Nanobody mutations against a cytochrome oxidase subunit II copper A domain protein

An isoleucine on a strand of the target offers a branched, nonpolar side chain for a binder to settle against, in a site that also includes a glycine, several prolines and some charged residues. The target is the cytochrome oxidase subunit II copper A binding domain-containing protein of an Acidobacteriota bacterium, and the binder is a nanobody. All structures and binding changes here are computed, not measured.

Target sequence: MRRSMKKGGEAIAVAVVLMSHHMAAADLPVHEVQVLASKFAFDPPTIQVTTGEPVRLVIRSKDTVHGFSIPKLKIDVRVPKVGDPVMVEFIAPSPGRFEIACSEFCGSGHGQMKAALISVAPATTNR

Starting nanobody: EVQLVESGGGLVQAGGSLRLSCVASGITLSLDNGAWYRQPPGNERDWVATIFRTLTSNADSVKGRFTVSRDNAKNTLYLQMNSLEPEDTATYYCWDRRSKIWGQGTLVTVSS

Backbone model:
């Protein structure tokens, strides 16, 4: 079962298991997204976040060394060929579209290896 | 019951400063998060600033002028607002992501 980020509600129900020996804190108020890098794509190709929320990306490679970059957020990390995931934490920016690109040469399709971070405004009513 | 109560709003001249406070009751504010939003008259509620652990981030419109912080001993989130402009006029709300509760808001009016 792949996490259903497009449905919005699935991120709330996800029990987070951290392989880096962090205690799994299902009650931590962070939006966690699993990201898989491969030749020549990121999965998921679109990551939707809510403006102002803390976000944690857990990034793995399926094959070779890749980069994971969101230049407008000054994020640029190396994703190793195999092994432990790379974790990136940030606060979701003002509403808009933010390009994600591979920042380590990974082969002939490297220049087309793109994804997007979409930040949307939050709901405003107490429930 | 859980409540967030903002205070410190008021009327201030352009170029002035205010410090807003948000005190939680019924819960302990998370060490991991806290956010400020604002709603200008007749407009949508916009994000202003978030603190998550030691990480802070501000909306572009207030960058360099507003600073979010918290005092865990006082169960309080702060927003220091400097160099205020008339466009900063809004009702300011705090948000706790863990409990998903908004405060009641505190009005800030910046006169030119």
């Amino acid at each position: 079962m792949r996490r259903s980020m497009k449905k919005g509600g699935e991120a709330i129900a996800v029990a987070v298991v951290l392989m880096s020996h962090h205690m799994a804190a299902a009650d931590l108020p962070v939006h966690e997204v699993q990201v898989l890098a491969s030749k020549f794509a990121f999965d998921p190709p679109t990551i939707q976040v809510t403006t102002g929320e803390p976000v944690r990306l857990v990034i793995r490679s399926k094959d070779t060394v890749h980069g994971f970059s969101i230049p407008k957020l000054k994020i640029d990390v190396r994703v190793p060929k195999v092994g432990d995931p790379v974790m990136v934490e940030f606060i979701a920016p003002s509403p808009g579209r933010f390009e994600i690109a591979c920042s380590e040469f990974c082969g002939s399709g490297h220049g087309q290896m793109k994804a997007a971070l979409i930040s949307v405004a939050p709901a405003t009513t107490n429930r | 019951e859980v409540q967030l109560v903002e205070s410190g709003g008021g009327l201030v001249q352009a170029g002035g400063s205010l410090r807003l406070s948000c005190v939680a009751s019924g819960i302990t504010l998370s060490l991991d998060n806290g956010a400020w939003y604002r709603q200008p008259p007749g407009n949508e509620r916009d994000w202003v600033a978030t603190i998550f652990r030691t990480l802070t981030s501000n909306a572009d419109s207030v960058k360099g002028r507003f600073t979010v912080s918290r005092d865990n001993a006082k169960n309080t989130l702060y927003l220091q607002m400097n160099s205020l402009e008339p466009e900063d006029t809004a009702t300011y709300y705090c948000w706790d992501r863990r409990s998903k509760i908004w405060g009641q808001g505190t009005l800030v009016t910046v006169s030119s």

Numbering runs sequentially along each chain, without an antibody scheme. The isoleucine is target Ile91, initially met by binder Trp47 in the framework and Thr50, Phe52, Leu55 and Ser57 in CDR2. Below, mutated residues are always the binder's, and their contact partners are the target's.

The first candidate combines Asp32 to Ser in CDR1 with Ile101 to Lys in CDR3, and predicted affinity holds. Position 32 grazes Pro29 either way. The longer lysine rests against Asn126, which isoleucine only brushes, but to no evident benefit. The start remains the working design.

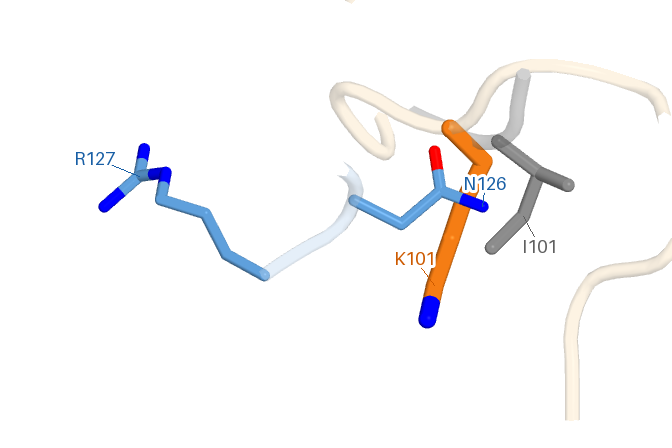
Ile101 to Lys near target Asn126 and Arg127, with the old side chain gray, the new one orange and target residues blue. Throughout, dashed lines are the polar contacts of just the one model drawn; a bond that most other predictions lack is treated as absent in the text.

It would seem that Asp32 to Gly leaves predicted affinity higher. Both residues only skim Pro29, so the contacts do not explain the gain. Gly32 enters the working design.

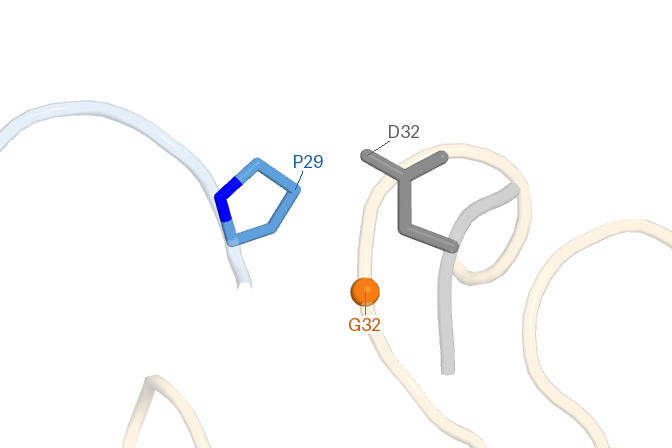
Asp32 to Gly near target Pro29, with the old binder laid onto the new pose.

Leu55 to Gln, in CDR2, brings essentially no change in predicted affinity. Leucine lies against Phe90 and Ile91, while the polar glutamine hardly reaches Glu89 and Ile91. Binder Arg53 gains a contact with Leu28, which may offset the loss. Leu55 stays.

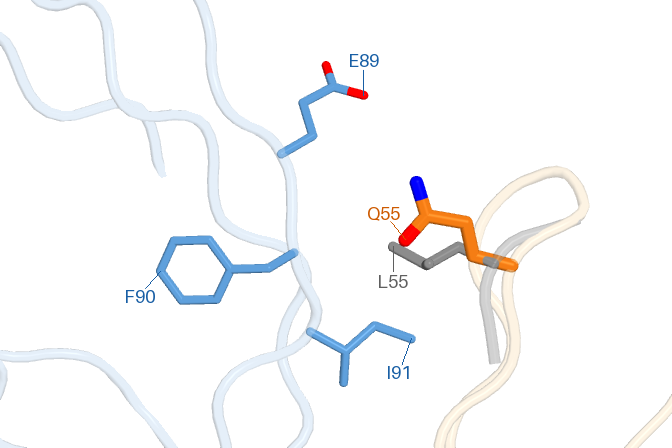
Leu55 to Gln beside target Glu89, Phe90 and Ile91.

When Thr50 to Leu and, in CDR3, Arg97 to Lys are introduced, predicted binding is greatly weakened. Thr50 hydrogen bonds to the Gly52 backbone and sits against Gly52 and Ile91, while Arg97 touches His31 and forms a salt bridge with Glu53. The candidate cannot be placed reliably. Lysine keeps the charge whereas leucine loses the hydroxyl, which suggests trouble at position 50, though the pair cannot be separated. Both are dropped.

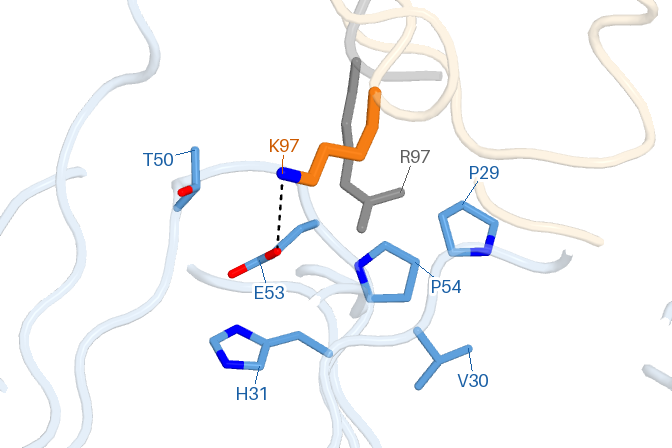
Arg97 to Lys among target Pro29, Val30, His31, Glu53 and Pro54.

The candidate with Ala35 to Thr in CDR1 and Phe52 to Val is predicted to bind less readily than the working design. Position 35 stays at the fringe of Gly52. The phenylalanine ring covers Pro29, Val30 and Pro54, whereas valine meets Pro54 and Ile91, and binder Asn33, Trp47 and Leu55 also lose packing. Valine may be too short to reach the target's loop. Neither mutation is kept.

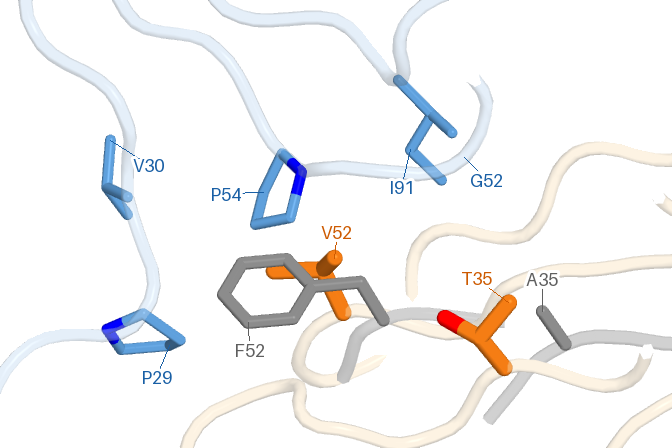
Phe52 to Val and Ala35 to Thr with target Pro29, Val30, Gly52, Pro54 and Ile91.

If Arg98 to Gly goes ahead in CDR3, the working design is expected to be matched as a binder. Arginine only brushes Asp27 and Pro29, and glycine still skims Pro29, so there seems little to lose. Arg98 remains.

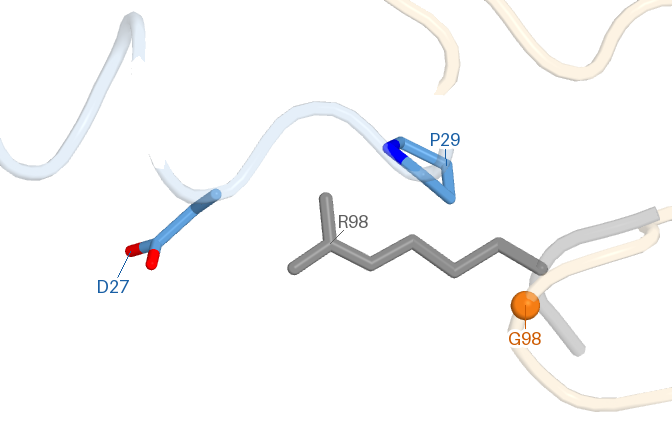
Arg98 to Gly near target Asp27 and Pro29.

When you put Phe52 to Tyr and Ser57 to Gly into the binder, predicted affinity rises. Tyrosine keeps a ring on Val30 and Pro54, though no longer on Pro29, and adds a hydroxyl. Glycine gives up most of serine's contact with Ile91. Binder Leu55 picks up Glu89, while binder Trp95 and Trp102 leave Pro122 and Trp102 loses a hydrogen bond to Ala123. These contacts offer no clear cause for the gain. Both mutations are carried forward.

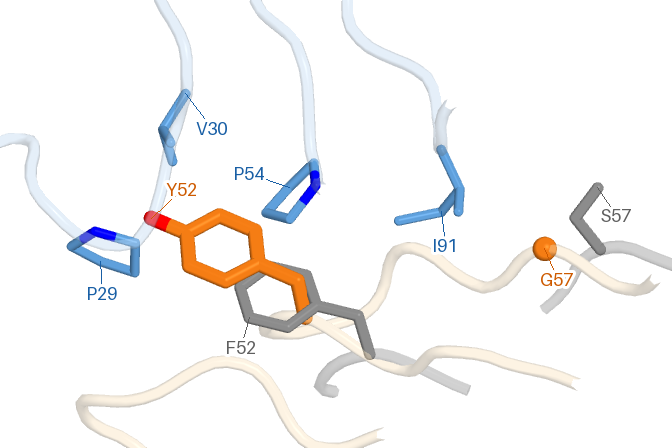
Phe52 to Tyr and Ser57 to Gly with target Pro29, Val30, Pro54 and Ile91.

Gly32 to Asp together with Gly57 to Asn leaves computed affinity higher. The restored aspartate has no lasting contact, but asparagine lies against Ile91 and hydrogen bonds to its backbone, a job that suits a short amide. Binder Tyr52 gains Ile91 and Arg97 gains Pro29 and Pro54, while Thr50 loses its packing against Gly52. Asn57 is the likelier contributor, although it is not tested alone. Both join the working design.

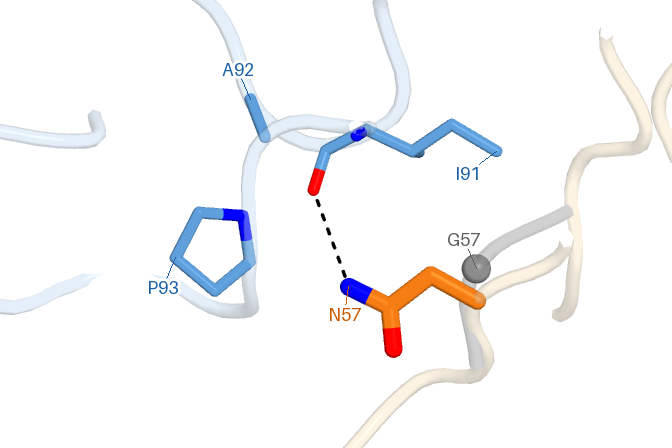
Gly57 to Asn beside target Ile91, Ala92 and Pro93.

Thr50 to Ala with Asn57 to Gly gives a loss in predicted affinity. Neither new residue has a polar side chain, and the hydrogen bonds to the Gly52 and Ile91 backbones disappear. Alanine still touches Gly52, but the pose shifts and binder Tyr52 leaves Ile91. Those bonds plausibly hold CDR2 in position, and the candidate is set aside.

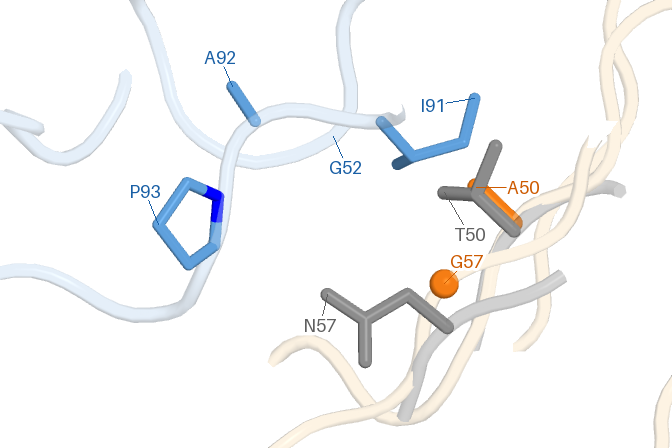
Thr50 to Ala and Asn57 to Gly with target Gly52, Ile91, Ala92 and Pro93.

When Thr50 to Asp is introduced alone, modelled binding is sharply weakened, and no dependable pose emerges. Threonine offers a hydroxyl to the Gly52 backbone and nonpolar surface to Ile91. Aspartate probably brings a charge into this close fit without being able to donate a hydrogen bond. Thr50 stays.

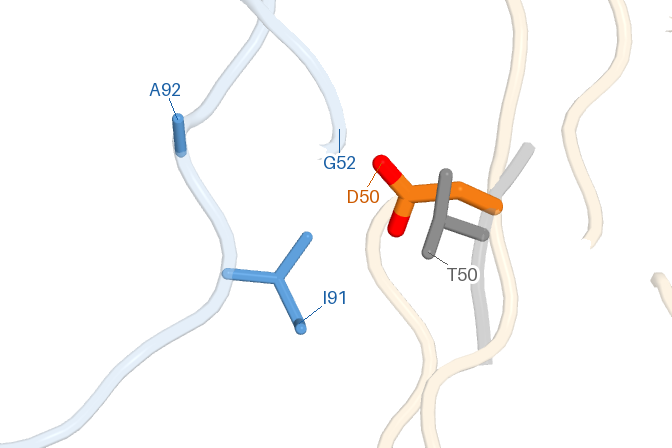
Thr50 to Asp beside target Gly52, Ile91 and Ala92.

The candidate carrying Ser30 to Asn in CDR1 and Ser99 to Arg in CDR3 is predicted to bind about as readily as the working design. Neither position holds a steady contact before or after, and neither mutation is adopted.

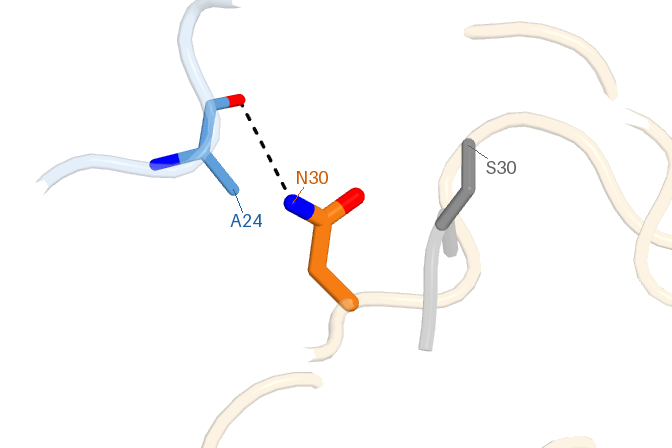
Ser30 to Asn near target Ala24, with the old binder laid onto the new pose.

If Asn33 to Ser in CDR1 and Tyr52 to Asn go ahead, the working design is expected to be much the better binder. Asn33 only grazes Pro29 and Pro54, but Tyr52 now spans Val30, Pro54 and Ile91 and hydrogen bonds to Arg56. The candidate has no trustworthy pose. Losing the ring is the more plausible cause, though the serine may share in it. Both are dropped.

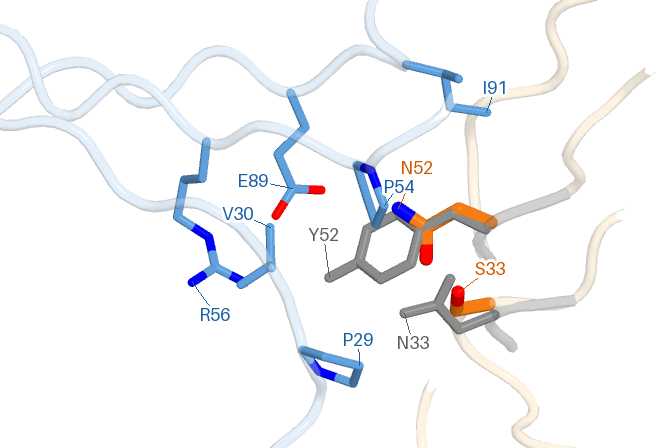
Tyr52 to Asn and Asn33 to Ser, laid onto the earlier pose, with target Pro29, Val30, Pro54, Arg56, Glu89 and Ile91.

When you put Thr28 to Asn and Arg98 to Gly into the binder, predicted affinity holds. Position 28, in CDR1, has no lasting contact either way, and glycine sheds only glancing contacts with Asp27 and Leu28. The working design is unchanged.

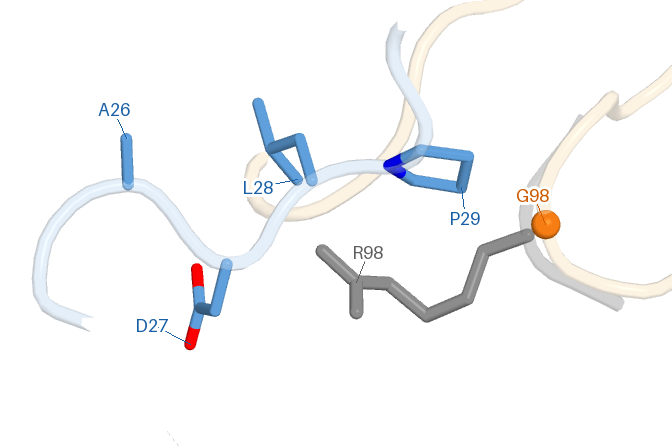
Arg98 to Gly beside target Ala26, Asp27, Leu28 and Pro29.

It would seem that Arg98 to Gly with Ser99 to Arg leaves modelled affinity where it was. Moved one place along CDR3, the arginine finds no steady partner, and Gly98 just skims Pro29. Neither mutation is retained.

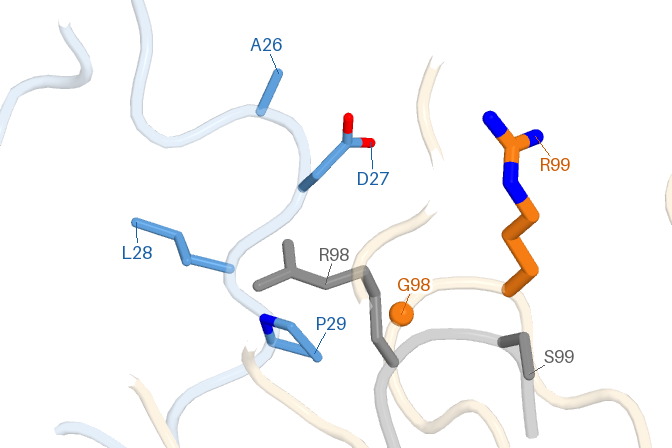
Arg98 to Gly and Ser99 to Arg near target Ala26 through Pro29.

Ser99 to Arg alone shows no real change in predicted affinity. Neither side chain engages the target, so the added charge apparently goes unused. Ser99 stays.

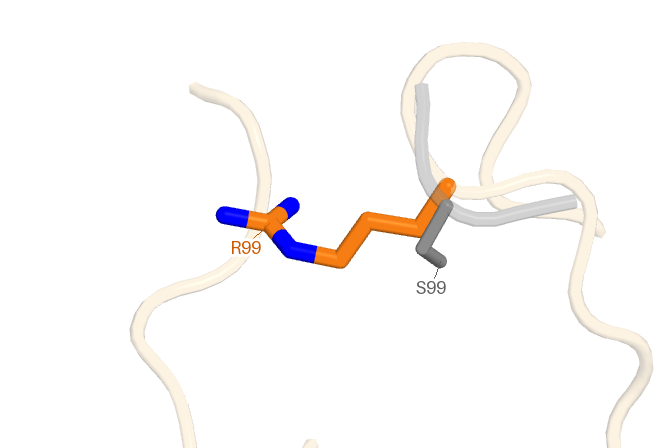
Ser99 to Arg, with no target residue close enough to draw.

When Thr50 to Val is introduced, predicted binding is greatly weakened, leaving no reliable pose. Valine has nearly threonine's shape, with a methyl in place of the hydroxyl. This points to the hydrogen bond with Gly52 as the need that leucine, alanine and aspartate also fail to meet. Thr50 is kept.

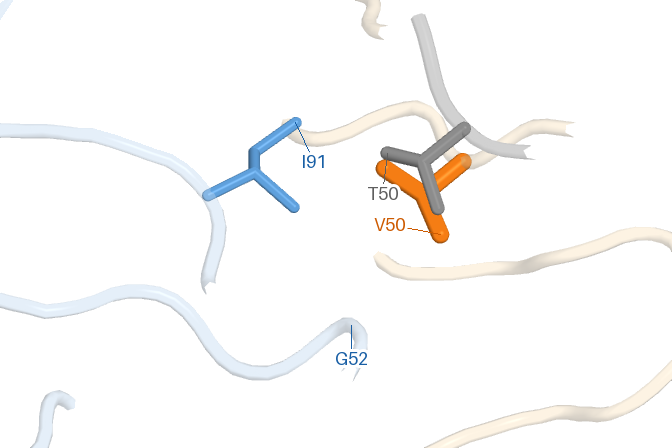
Thr50 to Val beside target Gly52 and Ile91.

Arg98 to Gly, now alone on the current working design, is predicted to bind about as readily. Its faint contacts with Asp27, Leu28 and Pro29 vanish, and binder Glu44 comes to rest on Thr124. The mutation is not taken up.

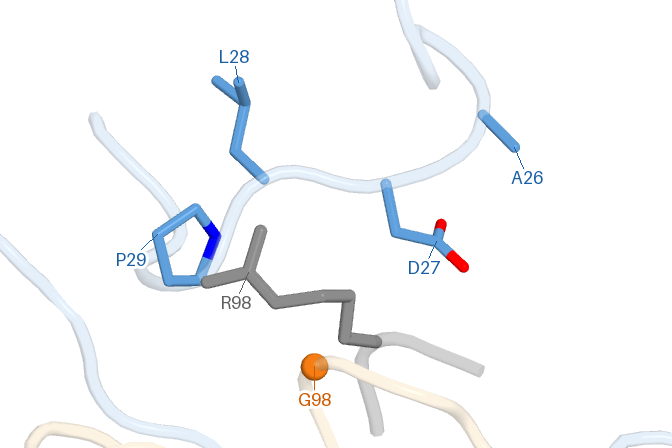
Arg98 to Gly alongside target Ala26 through Pro29.

If Tyr52 to Thr and Arg97 to Tyr go ahead, the working design is expected to remain far stronger. Threonine keeps Pro54 and Ile91 but loses Val30 and the bond to Arg56. Where Arg97 lies along Pro29, Glu53 and Pro54, tyrosine contacts Gly52 and Glu53 and hydrogen bonds to the Thr51 and Gly52 backbones. The pose shifts, and binder Asn57 and Asp60 lose their hydrogen bonds to Ile91 and Ser94. The new bonds apparently cannot repay these losses, and both mutations are dropped.

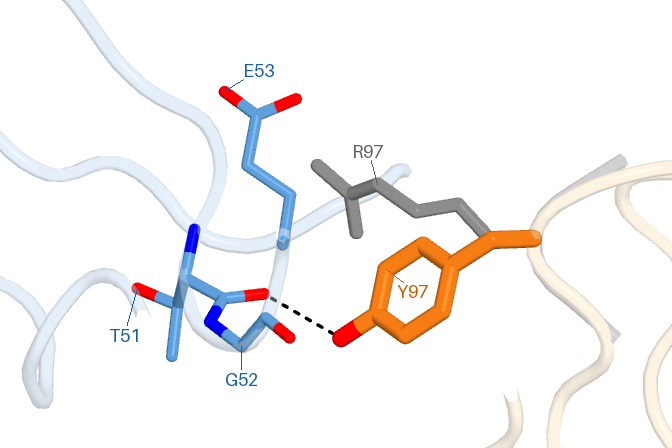
Arg97 to Tyr near target Thr51, Gly52 and Glu53, with the old binder laid onto the new pose.

Ile51 to Glu in CDR2 with Arg98 to Thr gives a loss in computed affinity. Only slight contacts disappear, with Ile91 and Asp27 respectively, which explains little. Since position 98 tolerates glycine, one possibility is that a charge at position 51 unsettles CDR2. Neither is kept.

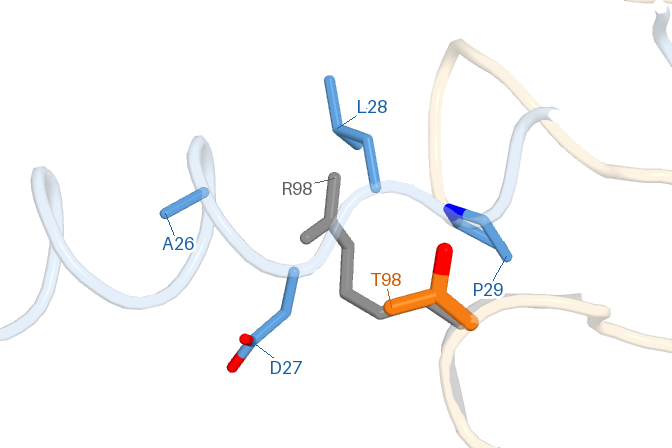
Arg98 to Thr near target Ala26, Asp27, Leu28 and Pro29.

The best design overall differs from the start by Phe52 to Tyr and Ser57 to Asn, position 32 having returned to aspartate. It is predicted to bind far better than the start, with moderate confidence in the modelled interface.

Final nanobody: EVQLVESGGGLVQAGGSLRLSCVASGITLSLDNGAWYRQPPGNERDWVATIYRTLTNNADSVKGRFTVSRDNAKNTLYLQMNSLEPEDTATYYCWDRRSKIWGQGTLVTVSS

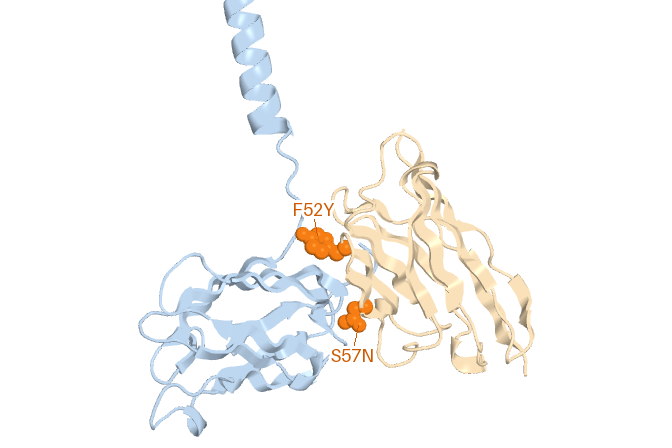
The final complex, with the target pale blue, the binder pale orange and side chains that differ from the start as orange spheres.

The predictions favor a binder whose CDR2 covers target Ile91 and hydrogen bonds to the nearby backbone. That means threonine at binder position 50 for target Gly52, asparagine at 57 for target Ile91, and an aromatic ring at 52 across target Val30 and Pro54, with tyrosine also reaching Arg56. Binder Trp47, Leu55, Asp60 and Arg97 support this core, although position 55 tolerates glutamine. The changes tried at binder positions 28, 30, 99 and 101, and glycine at 98, make little predicted difference. The clearest thing to avoid is replacing the hydroxyl-bearing Thr50. Paired mutations also argue against a small side chain at 52, a charge at 51, and exchanging Arg97.